Biochemist: The target is small ribosomal subunit protein eS24 from a Candidatus Diapherotrites archaeon.

Target sequence: MNMELEIEGRHKNMLLHREEINFEILNVKKTPSRAEVRAKIAGSLGVNEELVMVDEIDHEFGSTRIVGFAKKYDSVEDLKRIESTHMRKRHGEQIEEKKKDEEKK

Starting nanobody, numbered sequentially: EVQLVESGGGLVQPGGSLRLSCAASGGTDDNSSMGWFRQAPGKEREFVAAIRLRYQSPAYADSVKGRFTISADNSKNTAYLQMNSLKPEDTAVYYCAKKAFRGSPDWGQGTLVTVSS

This is the structural model for those sequences.
């Protein structure tokens, strides 16, 4: 796992209590998992990966470069308030399905 | 809609150089990438080089590293591919592409590069 991650840009969003991050991953032979990308970004930022959400990843023309957008929240509380359950599940959180909740209406 | 016009292809001897240009009209969002692909007869299209317009960060296929250089002039909405030390294996139709982040790529018509004695 020799991912070469580069942070291209960072922007603080004060309204959403998060930092918005553009990144690229170079020399990708095999598409990394979302978890692998999350961990690499968190390591690069020096923060706990639970604060980081990988929003979108795009294969640049199917090349050996992946480009993407991630968010680093100020706190887990902010993250859980703002991020959808869909995105949180995509990052490996164990969230119960809402089948029972739909029956309550 | 983005339109791409490629130029600069031609016939060149091994060891020679060519410079390809790809002028785009429309799509001035700098959160885009431009790139070059090539397809030789009987082969699948392969990646050659790409550049992120906002950050001017290039990427290359292993087969062209050190010989090819991609660049972009955002003010002209144009990407360039400088091809040096050309080999017969570089013979192909070269296609330019431009793609917004999360968008579908737009492709040019292709320009033929022939490297032969």
């Amino acid at each position: 796992m020799n991912m070469e991650l580069e942070i291209e840009g960072r922007h603080k969003n004060m309204l959403l209590h998060r930092e918005e991050i553009n990144f690229e991953i170079l020399n990708v032979k095999k598409t990394p998992s979302r978890a692998e990308v999350r961990a690499k970004i968190a390591g690069s930022l020096g923060v706990n990966e639970e604060l980081v959400m990988v929003d979108e990843i795009d294969h640049e023309f199917g090349s050996t470069r992946i480009v993407g957008f991630a968010k680093k929240y100020d706190s887990v509380e902010d993250l859980k308030r703002i991020e959808s359950t869909h995105m949180r599940k995509r990052h490996g959180e164990q969230i119960e399905e809402k089948k029972k909740d739909e029956e309550k209406k | 809609e983005v339109q791409l016009v490629e130029s600069g292809g031609g016939l060149v001897q091994p060891g020679g150089s060519l410079r390809l240009s790809c002028a785009a009209s429309g799509g001035t969002d700098d959160n885009s990438s431009m790139g070059w692909f090539r397809q030789a007869p009987g082969k699948e299209r392969e990646f050659v080089a790409a550049i992120r317009l906002r950050y001017q960060s290039p990427a290359y296929a292993d087969s062209v590293k050190g010989r090819f250089t991609i660049s972009a002039d955002n003010s002209k909405n144009t990407a360039y591919l400088q091809m040096n030390s050309l080999k017969p294996e570089d013979t192909a139709v070269y296609y330019c592409a431009k793609k917004a982040f999360r968008g579908s790529p737009d492709w040019g018509q292709g320009t033929l590069v022939t490297v032969s004695s």

Structural biologist: All structures and binding changes here are computed, and none is confirmed by measurement.

Biochemist: Before I order S57P+R102P, in CDR2 and CDR3, is it predicted to hurt binding?

Structural biologist: Yes, predicted binding suffers. Neither the starting design nor this variant docks convincingly, so contacts can't explain why.

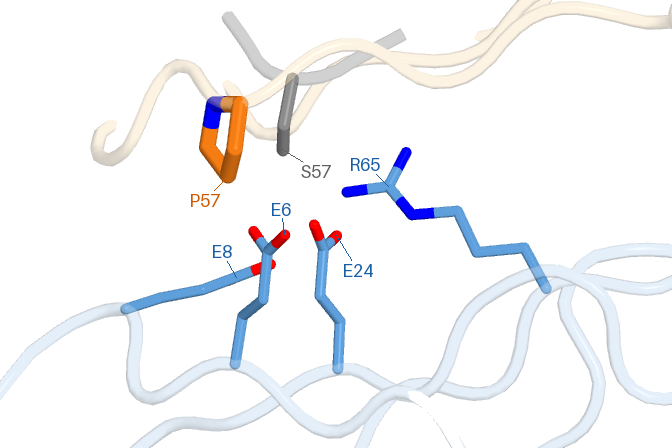
S57P near target E8 and R65, with the old side chain gray, the new one orange and target residues blue. Here and below, any dashes link polar atoms that lie close in one sampled model; a bond that most other predictions lack is treated as absent in the text.

Biochemist: What is the expected affinity change for I51V+A59L, both in CDR2?

Structural biologist: A large increase, making this the baseline. A well-defined pose appears, with binder L59 resting against target T64 and R65, while V51 only grazes target E60 and R65. Leucine plausibly supplies nonpolar contact that alanine can't, though this trial doesn't separate the replacements.

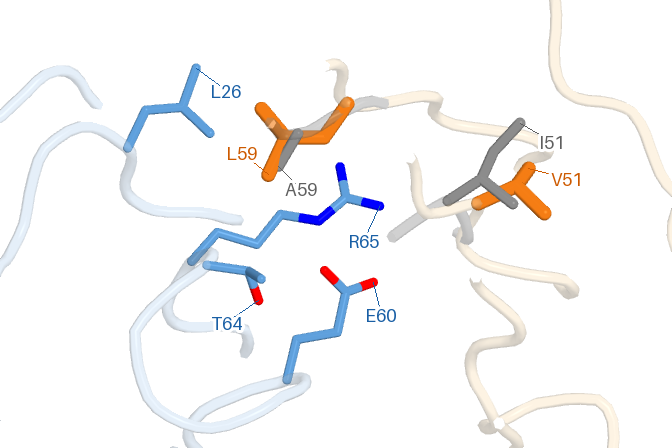
I51V+A59L beside target E60, T64 and R65.

Biochemist: Does S33T+S57T, in CDR1 and CDR2, make a weaker or stronger partner?

Structural biologist: Weaker, the prediction says. Both threonines keep the serines' hydrogen bonds, 33 to target E60 and 57 to target E8 and R65. T57 adds packing on E8, but binder K99 stops packing against E60. An extra methyl may disturb the fit.

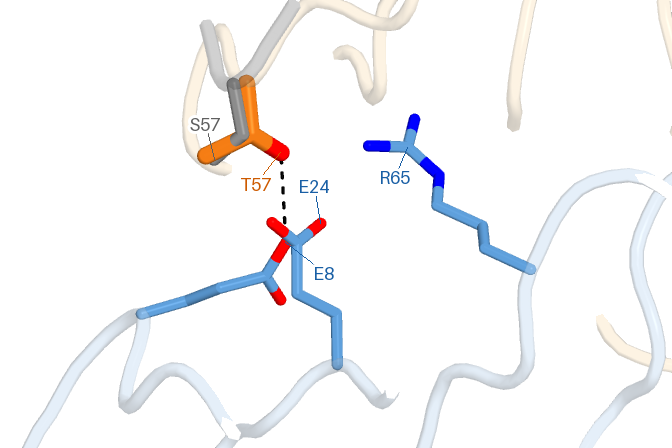
S57T beside target E8 and R65.

Biochemist: Does L59K+G103Y give better predicted affinity than the baseline?

Structural biologist: No, far poorer, and the pose becomes unreliable. Lysine would put positive charge beside target R65, where leucine packed. Tyrosine adds bulk at a CDR3 glycine that had no lasting target contact. Either could be responsible.

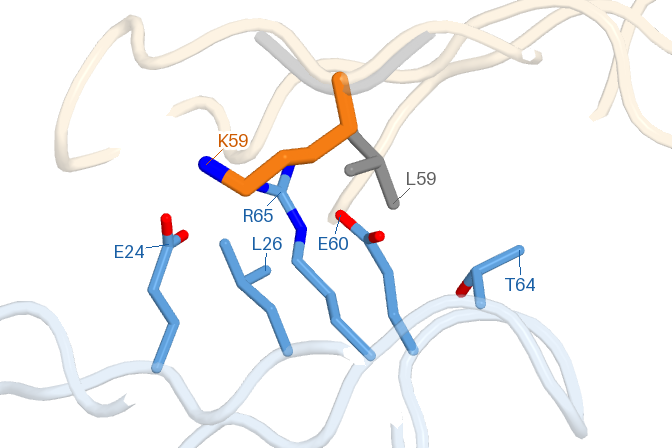
L59K laid onto the baseline pose, near target T64 and R65.

Biochemist: Should I expect S33M+R102H to hurt binding?

Structural biologist: Yes, predicted binding suffers badly, with no dependable pose. Methionine lacks the hydroxyl S33 offered target E60 and may crowd target F61. Histidine replaces an arginine that lay against target D58 and hydrogen-bonded to the target's I57 backbone. I can't divide the blame.

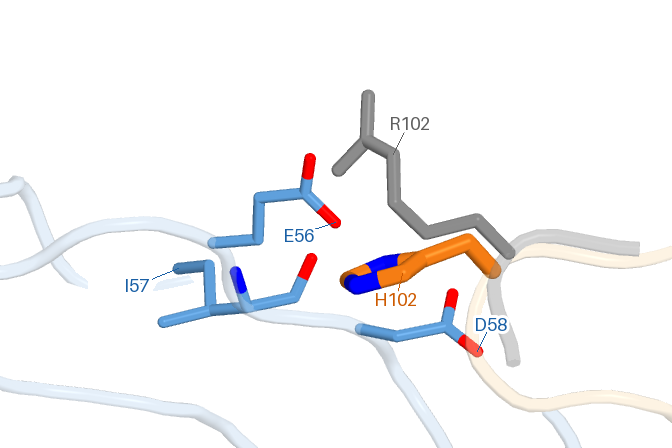
R102H laid onto the baseline pose, near target I57 and D58.

Biochemist: What affinity change is expected for R52E, in CDR2?

Structural biologist: A large decrease. Binder R52 forms a salt bridge with target E8 and packs against target R65 and V67. With glutamate, no clear pose remains, probably because attraction to E8 turns into repulsion.

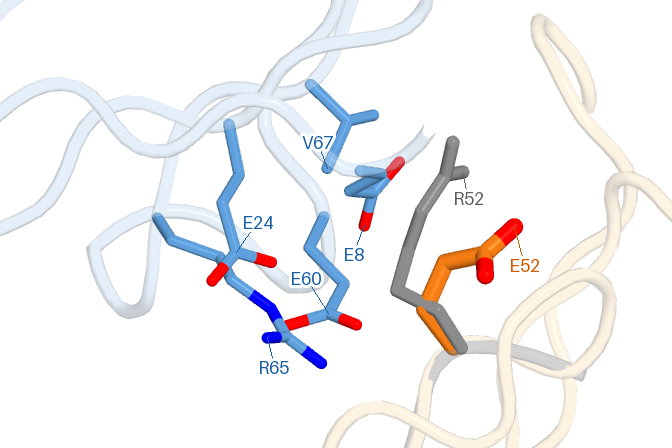
R52E laid onto the baseline pose, near target E8, R65 and V67.

Biochemist: Is the L59F variant a weaker or stronger partner?

Structural biologist: Weaker, as modelled. The ring keeps target T64 and R65 and reaches target L26. However, binder F47 moves from T64 to target S63, and binder R52 and K99 lose their packing on R65 and E60 respectively. The bulk seems to unsettle its neighbors.

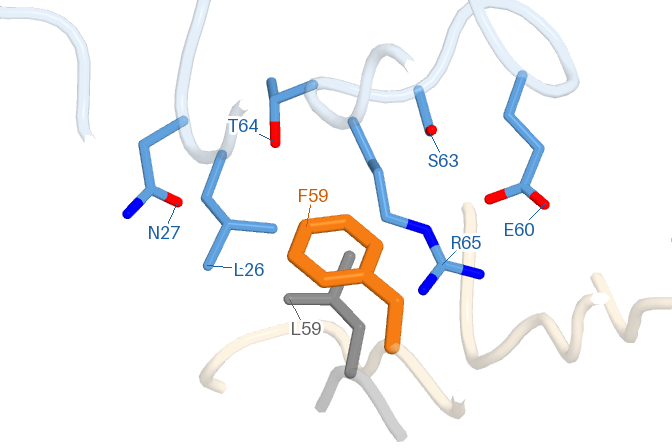
L59F among target L26, S63, T64 and R65.

Biochemist: Does L59D beat the baseline's predicted affinity?

Structural biologist: No, it's poorer. Aspartate touches target L26 and R65 but loses T64, and its negative charge sits near target E60, a likely penalty. Binder S57 gains a hydrogen bond to target E24, while binder R52 stops packing against R65.

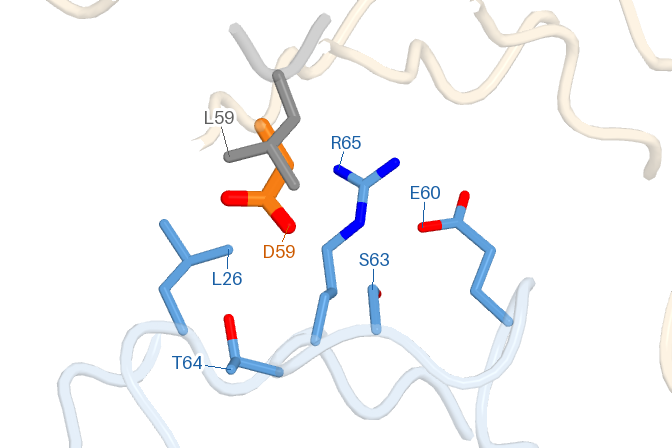
L59D among target L26, E60, T64 and R65.

Biochemist: Before L59M+F101Y goes on the order sheet, is it predicted to hurt?

Structural biologist: Yes, severely, and the docking becomes uncertain. In the baseline, CDR3's F101 lies across target E56, I57, D58, V67 and G68. An added hydroxyl may not fit there, or flexible methionine may hold target T64 and R65 less well than leucine.

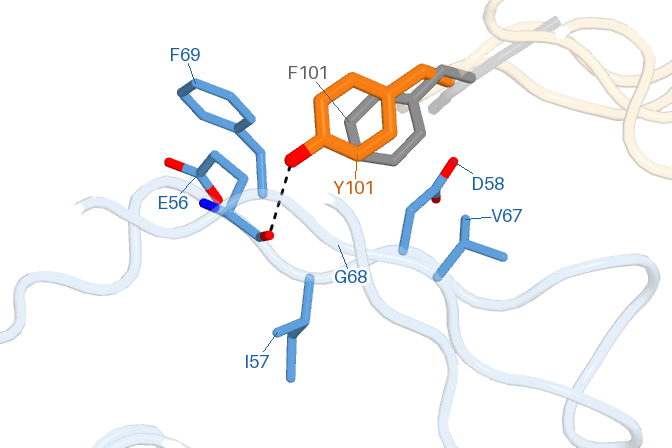
F101Y near target E56, I57, D58, V67 and G68.

Biochemist: What is the expected affinity change for R52Y?

Structural biologist: A decrease. The salt bridge to target E8 disappears and the pose shifts, putting tyrosine against target L16 and I82. Binder S57 loses its bond to E8, and binder F47 and L59 leave target T64. Together with R52E, this suggests arginine anchors the binder's orientation.

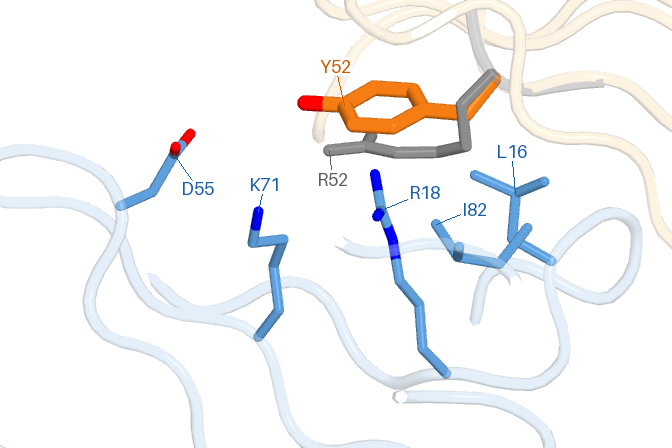
R52Y near target L16 and I82, with the old binder laid onto the new pose.

Biochemist: Is S57I+A100E, in CDR2 and CDR3, weaker or stronger?

Structural biologist: Stronger by prediction, so it becomes the baseline. Binder I57 trades serine's hydrogen bond to target E8 for packing there, keeping its backbone bond to target R65. E100, like alanine, only brushes target D58. Binder R54 takes over from Y55 in hydrogen-bonding to target N22. Nonpolar contact at 57 may help, but neither replacement is tested alone.

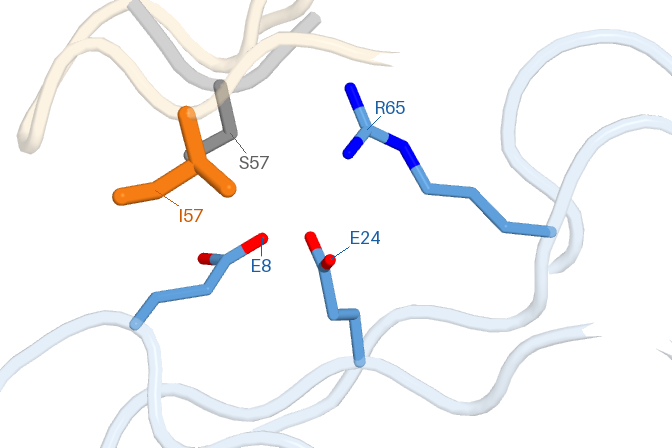
S57I beside target E8 and R65.

Biochemist: Does S33Y+I57P improve on the new baseline's predicted affinity?

Structural biologist: No, it's far poorer, with no trustworthy pose. Tyrosine may be too large where binder S33 nestles against target E60 and F61. Proline has no backbone NH and could disrupt the binder's backbone bond to target R65. Either might suffice.

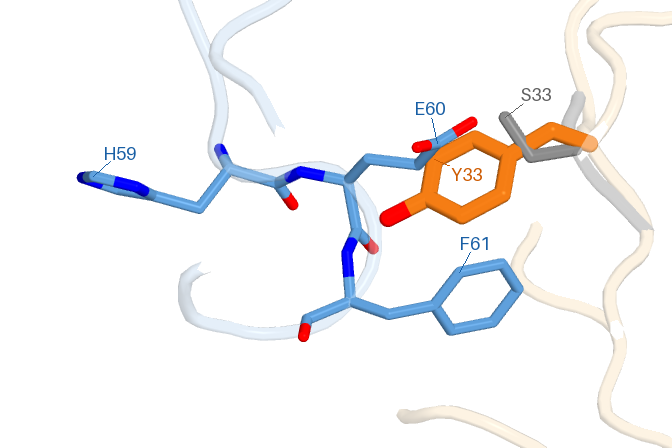
S33Y laid onto the baseline pose, near target E60 and F61.

Biochemist: Would you expect L59A to hurt binding?

Structural biologist: Yes, predicted binding drops sharply. Alanine loses target T64 and scarcely reaches R65. Since this reverses just one of the I51V+A59L replacements, it suggests leucine contributed much of that gain.

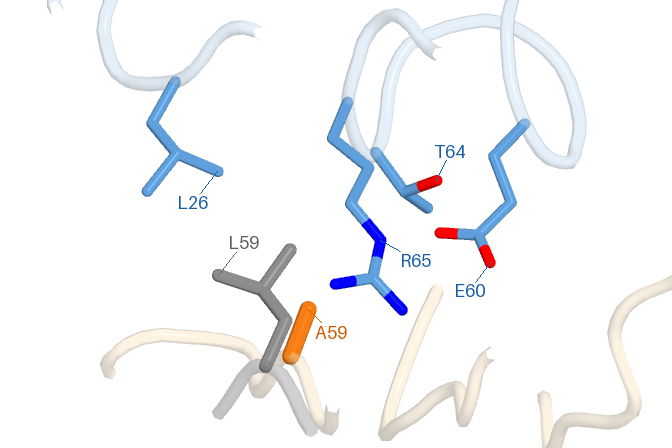
L59A near target T64 and R65.

Biochemist: What affinity change do you expect from R102N?

Structural biologist: None to speak of, so the baseline stays. Asparagine loses arginine's packing against target E56 and D58 but keeps the backbone hydrogen bond to D58. The positive charge seems dispensable, despite those acidic neighbors.

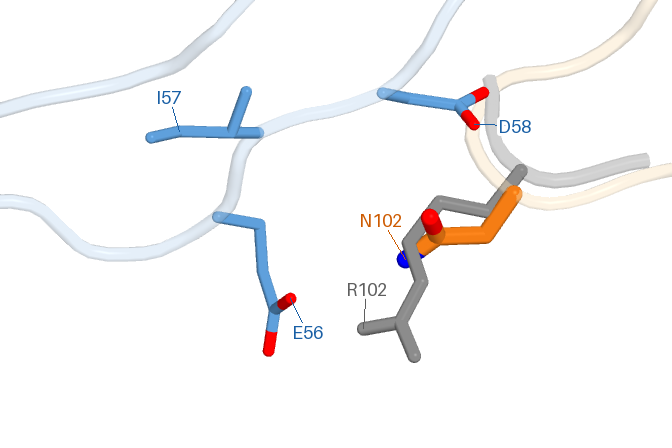
R102N beside target E56 and D58.

Biochemist: Is Y55K+F101T a weaker or stronger partner?

Structural biologist: Much weaker in the prediction, which no longer settles on a pose. CDR2's Y55 covered target E8, G9 and N22, while binder F101 covered the patch around target V67 and G68. Losing both rings probably costs too much packing, though their shares are unknown.

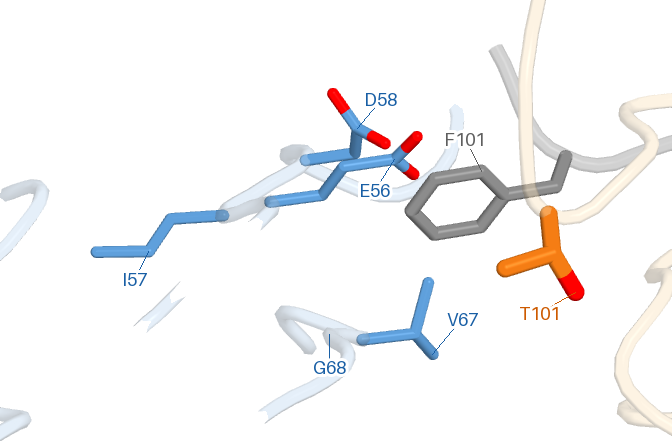
F101T near target E56, D58, V67 and G68.

Biochemist: Does R102L give better predicted affinity than the baseline?

Structural biologist: Yes, better, and it's carried forward. Like arginine, leucine packs against target E56 and D58 and keeps the backbone bond to D58, while binder F101 loses touch with target I57. Leucine may offer that packing with less flexibility, but the contacts don't really explain the gain.

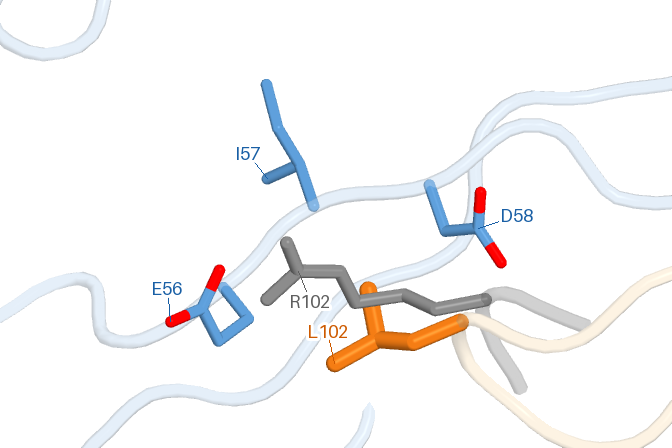
R102L beside target E56 and D58.

Biochemist: Which design is best overall?

Structural biologist: The one carrying I51V+S57I+A59L+A100E+R102L, with far better predicted binding than the start and a confidently modelled interface.

Its sequence: EVQLVESGGGLVQPGGSLRLSCAASGGTDDNSSMGWFRQAPGKEREFVAAVRLRYQIPLYADSVKGRFTISADNSKNTAYLQMNSLKPEDTAVYYCAKKEFLGSPDWGQGTLVTVSS

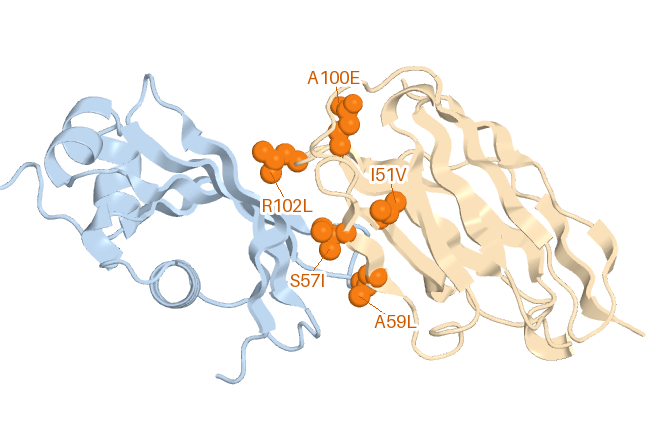
The final complex, with the target pale blue, the binder pale orange and side chains that differ from the start as orange spheres.

Biochemist: So what does this target want from a binder?

Structural biologist: The predictions favor nonpolar packing along its strands and neighboring loop, with a few well-placed charges. The clearest preferences are binder R52, pairing with target E8, and L59, fitting against target T64 and R65. Leucine is also favored at binder 102, over target E56 and D58, where the backbone supplies a hydrogen bond.

Paired replacements give weaker support for a small serine at binder 33 beside target E60, isoleucine at 57, and the rings of Y55 and F101. In the final model, binder K99 also forms a salt bridge with target D58, and binder F37, A50, A97 and P105 surround target F61, though none of these is varied.

The predictions argue against an acid or tyrosine at binder 52, and against shrinking, enlarging or charging 59. More tentatively, they also disfavor bulk at 33 and proline at 57.